A metallopeptidase cleft poses an awkward chemical problem. Histidines and a glutamate, suited to handling metal and water, lie close to greasy side chains and exposed backbone. A binder must displace water from this mixed surface and compensate the polar groups it buries. The target here is a peptidase M10 metallopeptidase domain-containing protein from Pseudomonas, possibly a single domain of it.

Target sequence: MRHAAWANNSASRQPLTLYLVLHNDTSHHGTQELRQDYFAWLIKDLESFTGRYVRLAFIRDVPGLTDFAYQSDDVDETYYAWKNRMDRYVIDNGLERNATTKYLLLTQNRINSKTLGASTDKSYTGIASLETFAIPAHELGHMLGGTHEAAEVI

Starting 87-residue minibinder: MVKFDEETLKKIVNYVEKNFSEKRKKKLVKLLQEPLENGNKKSVDFILLFLAFAFSDGKKTTDEEDFEKSMKKAVEIAKKLVERLEQ

Predicted structure:
């Protein structure tokens, strides 16, 4: 009845949609494991804080997307290459482009020995290592924030 | 880079006071109190970054040093934020 409650209780509140793009090197992680261990706690926080339903969608095994070469000492170049790749996929597949929809690449390894993740203050997308349970949430905190967007999302 | 310091705390308080209803302020306080009591630094960090990111500029990389510092400082600032909002 989650859909019915959504339609009935939040007519003025669009859901938060998190597209979790699973890099091919995370193939040993099940989506149930990721949902339960990495995201359940932050979904609880998000739904309570915003009053919005949170939808998770997983993208896995997509040539040209989930095989993106993310490990690099040039984090800026890597982030923008990822963003361009993600943008193309969003356009080609008619996916959402709005303030309440975010796309996060989840990777087995760090971007480099120093850097755990990357995003921007207006980003619809970012990169987060699965090295610890807190890294994806930390990047989502960055991606969901923003002066005007934070007021709208909250 | 987001810094969880006294200046950021003032900006968060001002933002919340201007934009949140009393009901929503109470919800925020309750949301922060549980992880503070339980020592759940990652939840506190997430909530504060969500609120505070508005005061930072541009692209953000998350280096390991900055990540660890963020979680430590987030707990300190969240305690002060809760105190100020409960008045």
């Amino acid at each position: 009845m989650r859909h019915a409650a959504w339609a009935n209780n939040s007519a003025s509140r669009q859901p938060l949609t998190l597209y979790l793009v699973l890099h091919n090197d995370t193939s040993h992680h099940g989506t149930q494991e990721l949902r339960q261990d990495y995201f359940a706690w932050l979904i609880k926080d998000l739904e309570s804080f915003t009053g919005r339903y949170v939808r998770l969608a997983f993208i896995r095994d997509v040539p040209g997307l989930t095989d993106f070469a993310y490990q690099s000492d040039d984090v800026d170049e890597t982030y923008y290459a990822w963003k361009n790749r993600m943008d193309r996929y969003v356009i080609d597949n008619g996916l959402e482009r709005n303030a309440t929809t975010k796309y996060l690449l989840l990777t087995q390894n760090r971007i480099n020995s120093k850097t755990l993740g990357a995003s921007t203050d207006k980003s619809y997308t970012g990169i987060a290592s699965l090295e610890t349970f807190a890294i994806p949430a930390h990047e989502l905190g960055h991606m969901l924030g923003g002066t005007h967007e934070a007021a709208e999302v909250i | 880079m987001v810094k969880f310091d006294e200046e950021t705390l003032k900006k968060i308080v001002n933002y919340v006071e201007k934009n949140f209803s009393e009901k929503r302020k109470k919800k925020l306080v309750k949301l922060l109190q549980e992880p503070l009591e339980n020592g759940n630094k990652k939840s506190v960090d997430f909530i504060l970054l969500f609120l505070a990111f508005a005061f930072s500029d541009g692209k953000k990389t998350t280096d390991e040093e900055d990540f660890e510092k963020s979680m430590k400082k987030a707990v300190e600032i969240a305690k002060k934020l809760v105190e100020r909002l409960e008045q």

All structures and effects here come from computed predictions, not measurements. Each mutant is built on and compared with the reference, the best design so far, and its replacements carry forward only if it becomes the new reference. The starting design cannot be placed on the target with confidence.

## Mutant 1

Would p.Leu28Ala with p.Phe50Met be preferred over the reference for engaging the target? No, the reference is predicted to bind better. Both replacements trim hydrophobic side chains, in binder helices 2 and 3 respectively. Neither design has a reliable placement, so contacts cannot explain the difference.

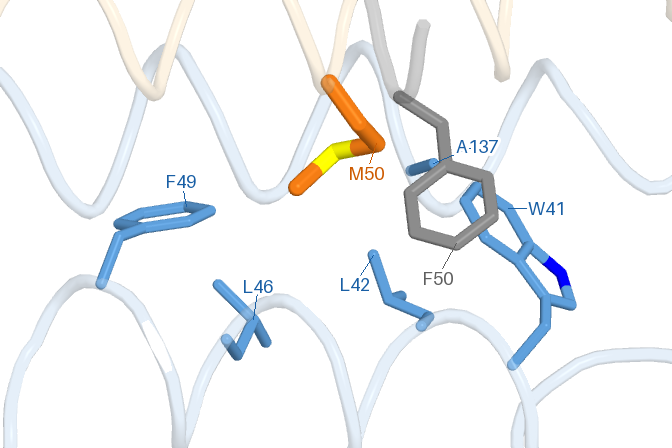
p.Phe50Met near target Trp41, Leu46 and Phe49, with the old binder overlaid on the new pose, the old side chain gray, the new one orange and target residues blue. Dashes in these pictures mark polar contacts in a single prediction; the description keeps to bonds found in a majority of the models.

## Mutant 2

Do p.Leu49Thr and p.Ser56Met strengthen binding? No, predicted binding gets weaker. Helix 3 gains a small, polar, branched residue, and the following loop a greasy one. The binder's position remains uncertain.

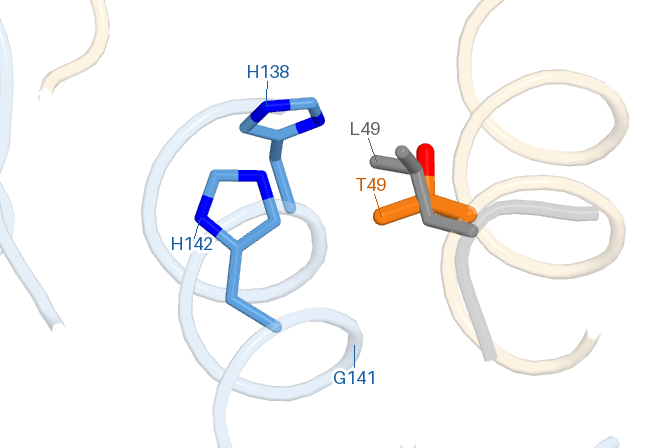
p.Leu49Thr beside target His138, Gly141 and His142.

## Mutant 3

Should p.Lys27Glu with p.Ile47Leu bind worse than the reference? Yes, the prediction is worse. One reverses a charge in helix 2, and the other moves a side-chain branch in helix 3. Again there is no dependable interface to interpret.

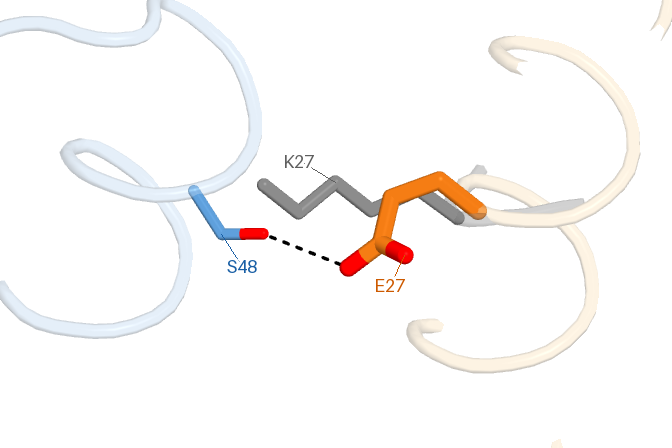
p.Lys27Glu near target Ser48.

## Mutant 4

Would p.Leu49Tyr with p.Lys60Gln be preferred? No, the reference is expected to bind better. Adding an aromatic ring to helix 3 and removing a positive charge from the binder's strand leaves the docking unresolved.

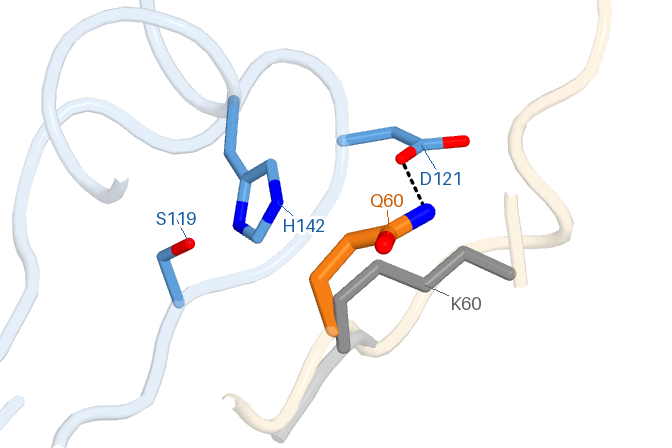
p.Lys60Gln near target Ser119, Asp121 and His142.

## Mutant 5

Do p.Phe53Gly and p.Thr62Asp strengthen binding? Yes, predicted binding improves, and this becomes the reference.

A credible pose now appears. The backbone of binder Gly53, in helix 3, hydrogen-bonds to target His138 and His142. Binder Asp62 bonds to the same histidines and pairs its strand backbone with target Leu116 and Gly117, although its charge lies uncomfortably near target Glu139. Removing the phenyl ring may let the helix approach, but neither replacement is tested alone.

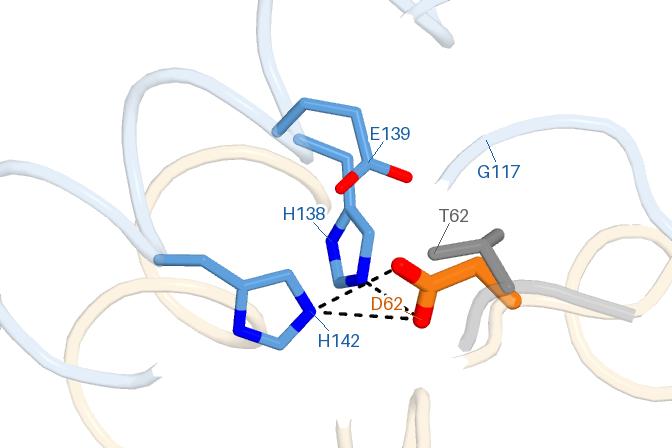
p.Thr62Asp among target Gly117, His138, Glu139 and His142.

## Mutant 6

Should p.Leu49Thr with p.Gly53Ser bind worse? No, it should bind about as well as the reference, which stays.

The pose shifts. Binder position 49 gives up target Ala134, still bonds to His138, and settles against Gly141 and His142. Binder Ser53 trades the histidine bonds for bonds to target Asp121 and Lys122. Gains and losses appear to cancel.

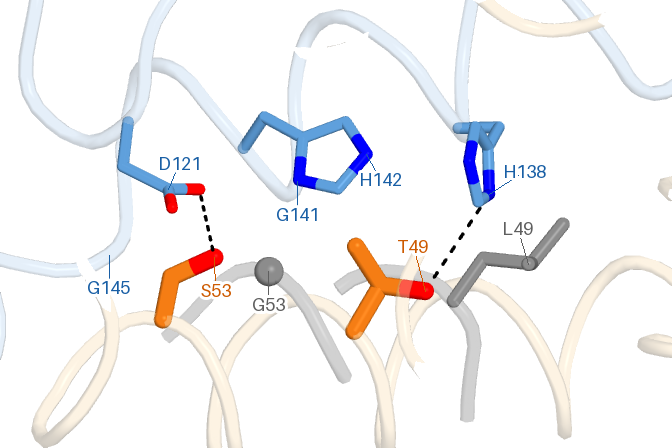
p.Gly53Ser and p.Leu49Thr near target Asp121, His138 and His142, with the old binder overlaid on the new pose.

## Mutant 7

Would the combination of p.Arg24Glu, p.Phe50Met and p.Asp57Asn be preferred? Yes, it is predicted to bind better and becomes the reference.

Binder Arg24 in helix 2 lies near target Arg13; glutamate removes that clash of like charges and rests against target Ile154. Binder Met50 covers less than phenylalanine but keeps target Leu46, Phe49 and Leu144. Binder loop residue 57, previously without a steady partner, now grazes target Asp121. Relief of repulsion is plausible, though the pose also moves and the credit cannot be divided.

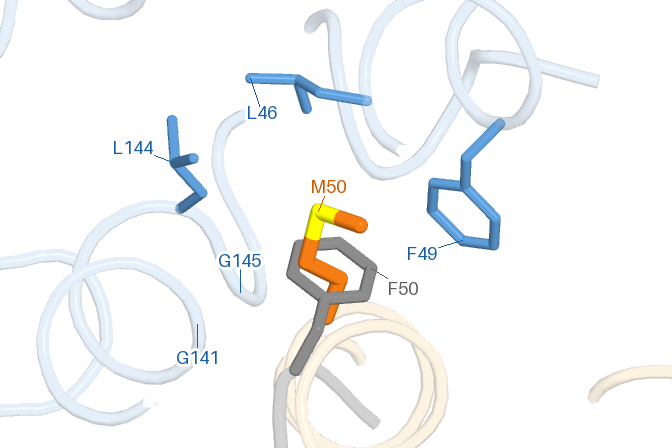
p.Phe50Met beside target Leu46, Phe49 and Leu144, with the old binder overlaid on the new pose.

## Mutant 8

Do p.Leu49Thr and p.Gly53Ser strengthen binding in this new background? No, predicted binding gets weaker.

Binder Thr49 adds a hydrogen bond to target His138, and Ser53 bonds to target Asp121 and His142. However, the backbone bond from binder Gly53 to target Gly146 disappears, binder Asp62 releases target His142, and binder Phe67 leaves target Leu116. New hydrogen bonds apparently need not repay the contacts they displace.

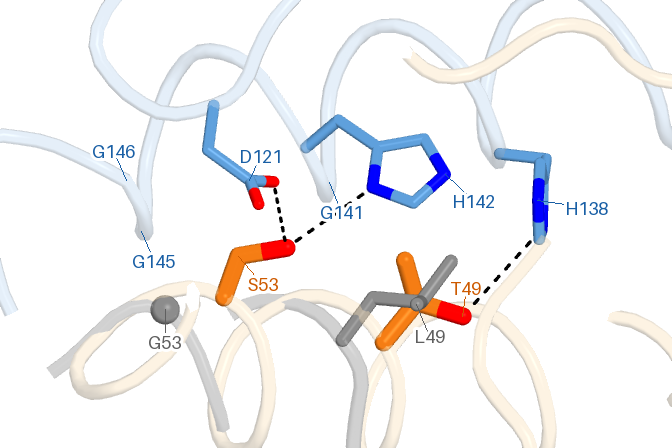
p.Gly53Ser and p.Leu49Thr near target Asp121, His138, His142 and Gly146.

## Mutant 9

Should p.Leu49Asn with p.Phe67Tyr bind worse? Yes, far worse in the prediction.

Binder Asn49 keeps target Gly141 but loses His138. In helix 4, binder Phe67 nestles among target Leu116, Ala134, Ile135 and His138, whereas tyrosine retains only the last two. Both replacements put polar groups where hydrocarbon made contact, probably incurring a cost for shedding water.

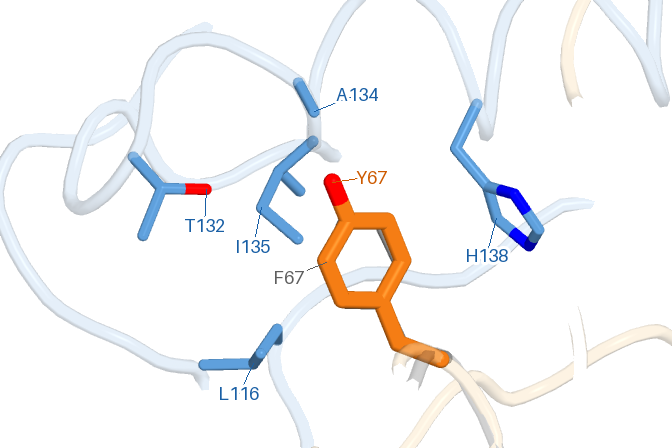
p.Phe67Tyr near target Leu116, Ala134, Ile135 and His138.

## Mutant 10

Would p.Leu28Lys with p.Phe46Met be preferred? No, the reference is predicted to bind far better.

The mutant loses its reliable placement. Binder Leu28 only brushes target Phe49, but binder Phe46 in helix 3 fills a broad pocket including target Leu42, Leu46, Ala137, Leu140 and Gly141. Losing that rigid ring is the likelier cause, although lysine could also disturb the binder's fold.

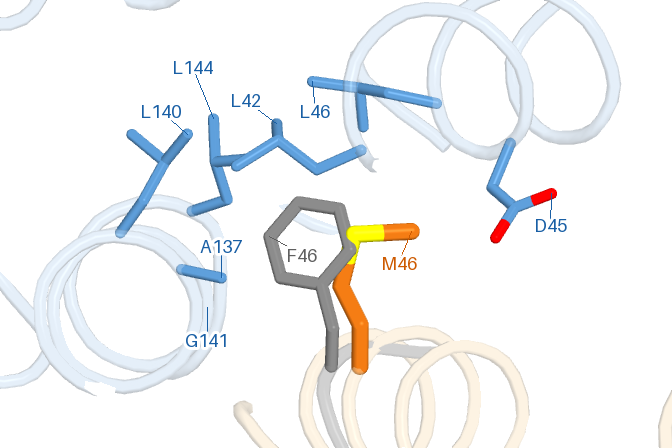
p.Phe46Met near target Leu42, Leu46, Ala137 and Leu140.

## Mutant 11

Do p.Asp62Thr and p.Glu64Ala strengthen binding? Yes, the predicted gain is large, and this becomes the reference.

Restoring binder Thr62 preserves backbone pairing with target Leu116 and Gly117. Aspartate's histidine bonds go, but a hydrogen bond to target Glu139 takes the place of repulsion. In helix 4, binder Ala64 keeps its backbone bond to target Lys114, surrendering a salt bridge with target Arg110 while escaping the like charge of Glu131. Removing acids from acidic neighbourhoods probably helps, though their shares are unknown.

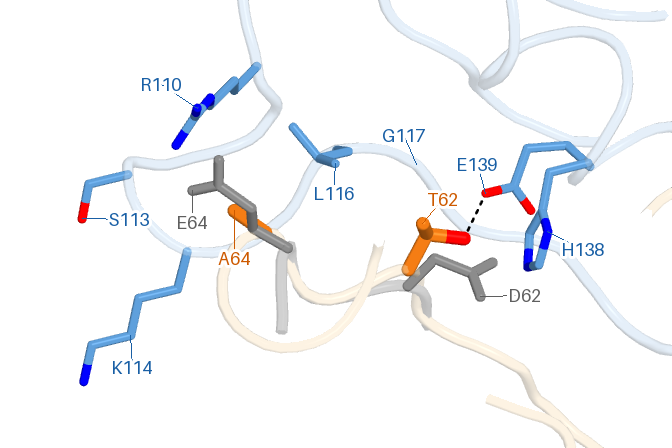
p.Asp62Thr and p.Glu64Ala near target Arg110, Lys114, Leu116 and Glu139.

## Mutant 12

Should p.Glu24Gln with p.Met50Phe bind worse? Yes, it is expected to bind far worse.

In the current reference, binder Glu24 forms a salt bridge with target Arg2 and contacts Trp6. Neutral glutamine loses both, bonding instead to the backbone of target Ala151. Binder Phe50 finds additional hydrophobic partners but loses methionine's contact with target Phe49 and its backbone bond to Gly146. The pose shifts, suggesting that extra bulk cannot compensate for these losses.

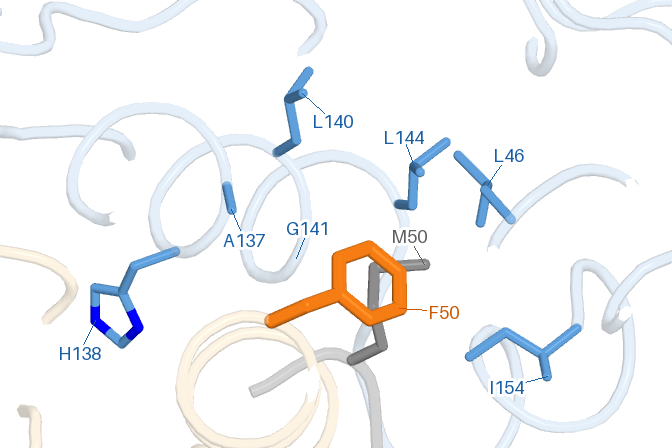
p.Met50Phe near target Leu46, Leu140, Leu144 and Ile154, with the old binder overlaid on the new pose.

## Mutant 13

Would p.Phe20Met with p.Leu49Thr be preferred? No, neither design is predicted to bind better, so the reference stays.

Binder loop residue 20 moves from target Trp6 to Val153 and Ile154, exchanging one hydrophobic surface for another. Binder Thr49 loses target His138 but keeps Gly141 and His142, while binder Phe46 gains target Leu144. These exchanges seem to balance.

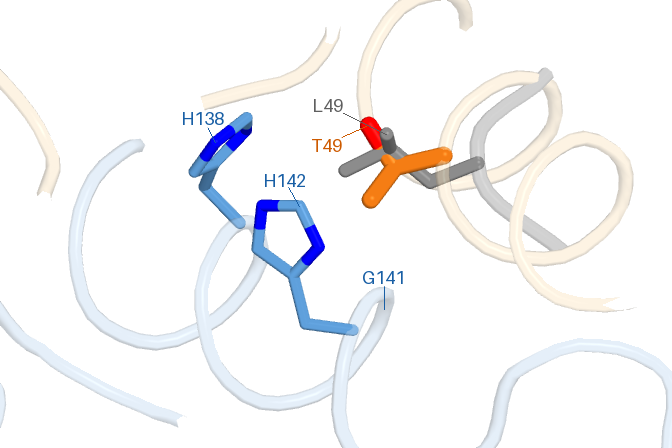
p.Leu49Thr beside target His138, Gly141 and His142.

## Mutant 14

Do p.Val2Gln, p.Asn19Ser and p.Phe46Leu strengthen binding? No, predicted binding gets much weaker.

Binder positions 2 and 19 lose only glancing contacts, with target His142 and His3 respectively. Binder Leu46 leaves phenylalanine's pocket for target Trp41, Phe133 and Ala134. If this move drives the loss, hydrophobicity alone is insufficient here.

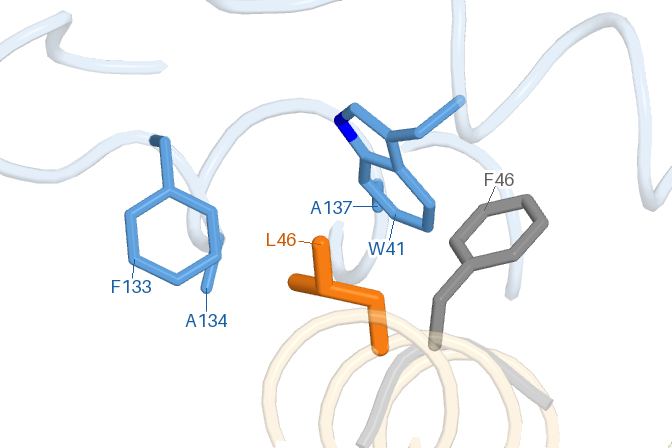
p.Phe46Leu near target Trp41, Phe133 and Ala134, with the old binder overlaid on the new pose.

## Mutant 15

Should p.Phe46Trp with p.Thr61Leu bind worse? Yes, the model puts it far below the reference.

Binder Trp46 reaches target Trp41 but loses Leu140 and Gly141, as though the larger ring cannot seat fully. Binder Leu61 keeps target Val75 and adds Ala118, yet leucine favors strands less than threonine and may also contribute to the loss.

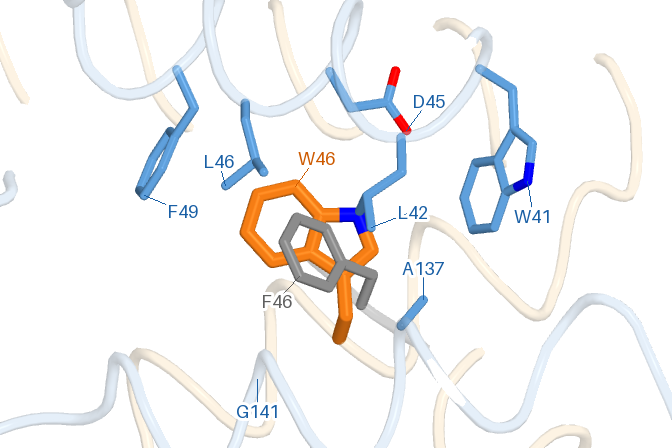
p.Phe46Trp among target Trp41, Leu42, Leu46 and Gly141.

## Mutant 16

Would p.Phe20Val with p.Asn57Tyr be preferred? No, the reference is expected to bind far better.

The docking becomes uncertain again. In the reference, binder Phe20 lies against target Trp6, and binder Asn57 hydrogen-bonds to target Asp121 and Lys122. Valine may be too short to reach a hydrophobic partner, or tyrosine too bulky for this polar loop.

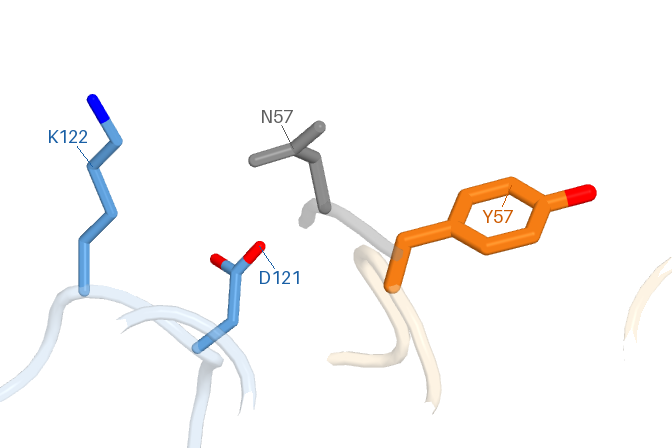
p.Asn57Tyr near target Asp121 and Lys122.

## Mutant 17

Do p.Lys27Glu and p.Lys60Ser strengthen binding? No, predicted binding falls sharply.

Binder Lys27 rests against target Trp6, which glutamate only skims. Binder Ser60 preserves backbone pairing with target Ser119 and bonds to His142, but forfeits lysine's salt bridge to Asp121. Lysine offers a long hydrocarbon stem as well as a charge, and both features may matter.

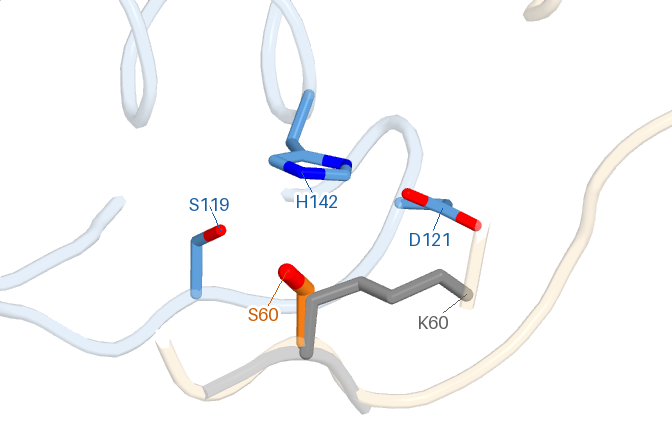
p.Lys60Ser near target Ser119, Asp121 and His142.

## Mutant 18

Should the combination of p.Leu49Glu, p.Met50Phe and p.Ala54Asn bind worse? Yes, far worse by prediction.

Binder Glu49 keeps target His138 but loses Gly141 and His142. Binder Phe50 again lacks the backbone bond to target Gly146, while binder position 54 merely moves a faint contact from target Gly146 to Thr147. Together they seem to unseat helix 3, since binder Phe46 also loses target Leu140.

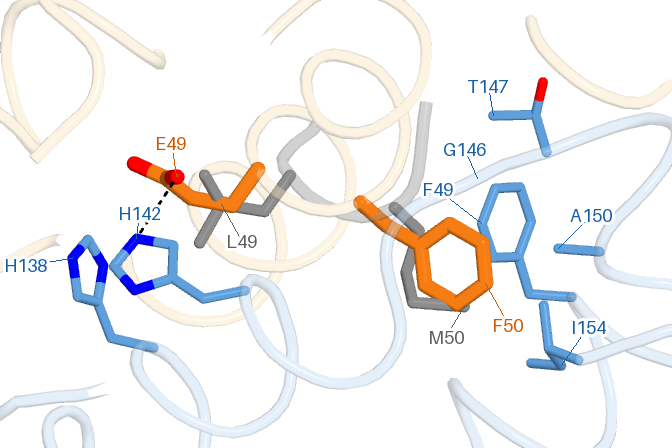
p.Met50Phe and p.Leu49Glu near target Phe49, His138, His142 and Gly146.

## What the target wants

Mutant 11 is the best design overall, with a confidently modelled interface and far better predicted binding than the start. It carries p.Arg24Glu, p.Phe50Met, p.Phe53Gly, p.Asp57Asn and p.Glu64Ala.

Final sequence: MVKFDEETLKKIVNYVEKNFSEKEKKKLVKLLQEPLENGNKKSVDFILLMLAGAFSNGKKTTDAEDFEKSMKKAVEIAKKLVERLEQ

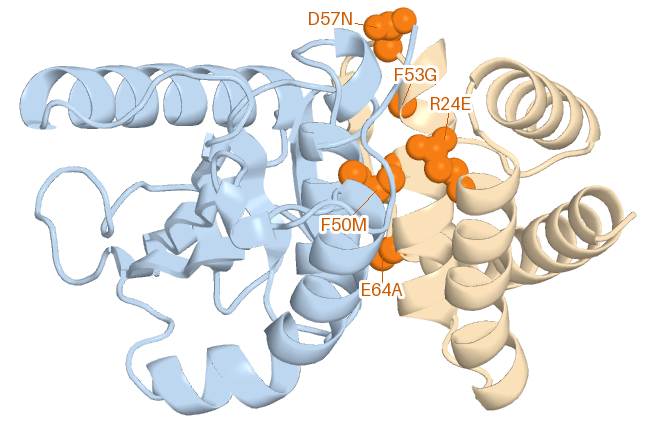
The whole final complex, with the target pale blue, the binder pale orange and side chains that differ from the start as orange spheres.

Because the replacements come in groups, preferences at single positions are inferences. The predictions favor well-fitted hydrophobic anchors: binder Phe46 between target Leu42, Leu46 and Leu140, binder Met50 against target Phe49 and Leu144, and binder Phe67 against target Leu116 and Ile135. Beside the target's histidines, they favor leucine at binder position 49, with threonine sometimes tolerated, and glycine at 53.

They also favor a binder strand paired with the target's backbone, with Thr62 bonding to target Glu139 and a small, neutral Ala64 just beyond. Binder Asn57 and Lys60 complement the target's Asp121–Lys122 loop. Binder Glu24 meets target Arg2, while binder Phe20 and Lys27 cover target Trp6.

The changes to avoid, on these predictions, are resizing binder Phe46, putting asparagine or glutamate at 49, adding a hydroxyl to Phe67, giving up the salt bridges at 24 and 60, and placing acids beside target Glu131 and Glu139.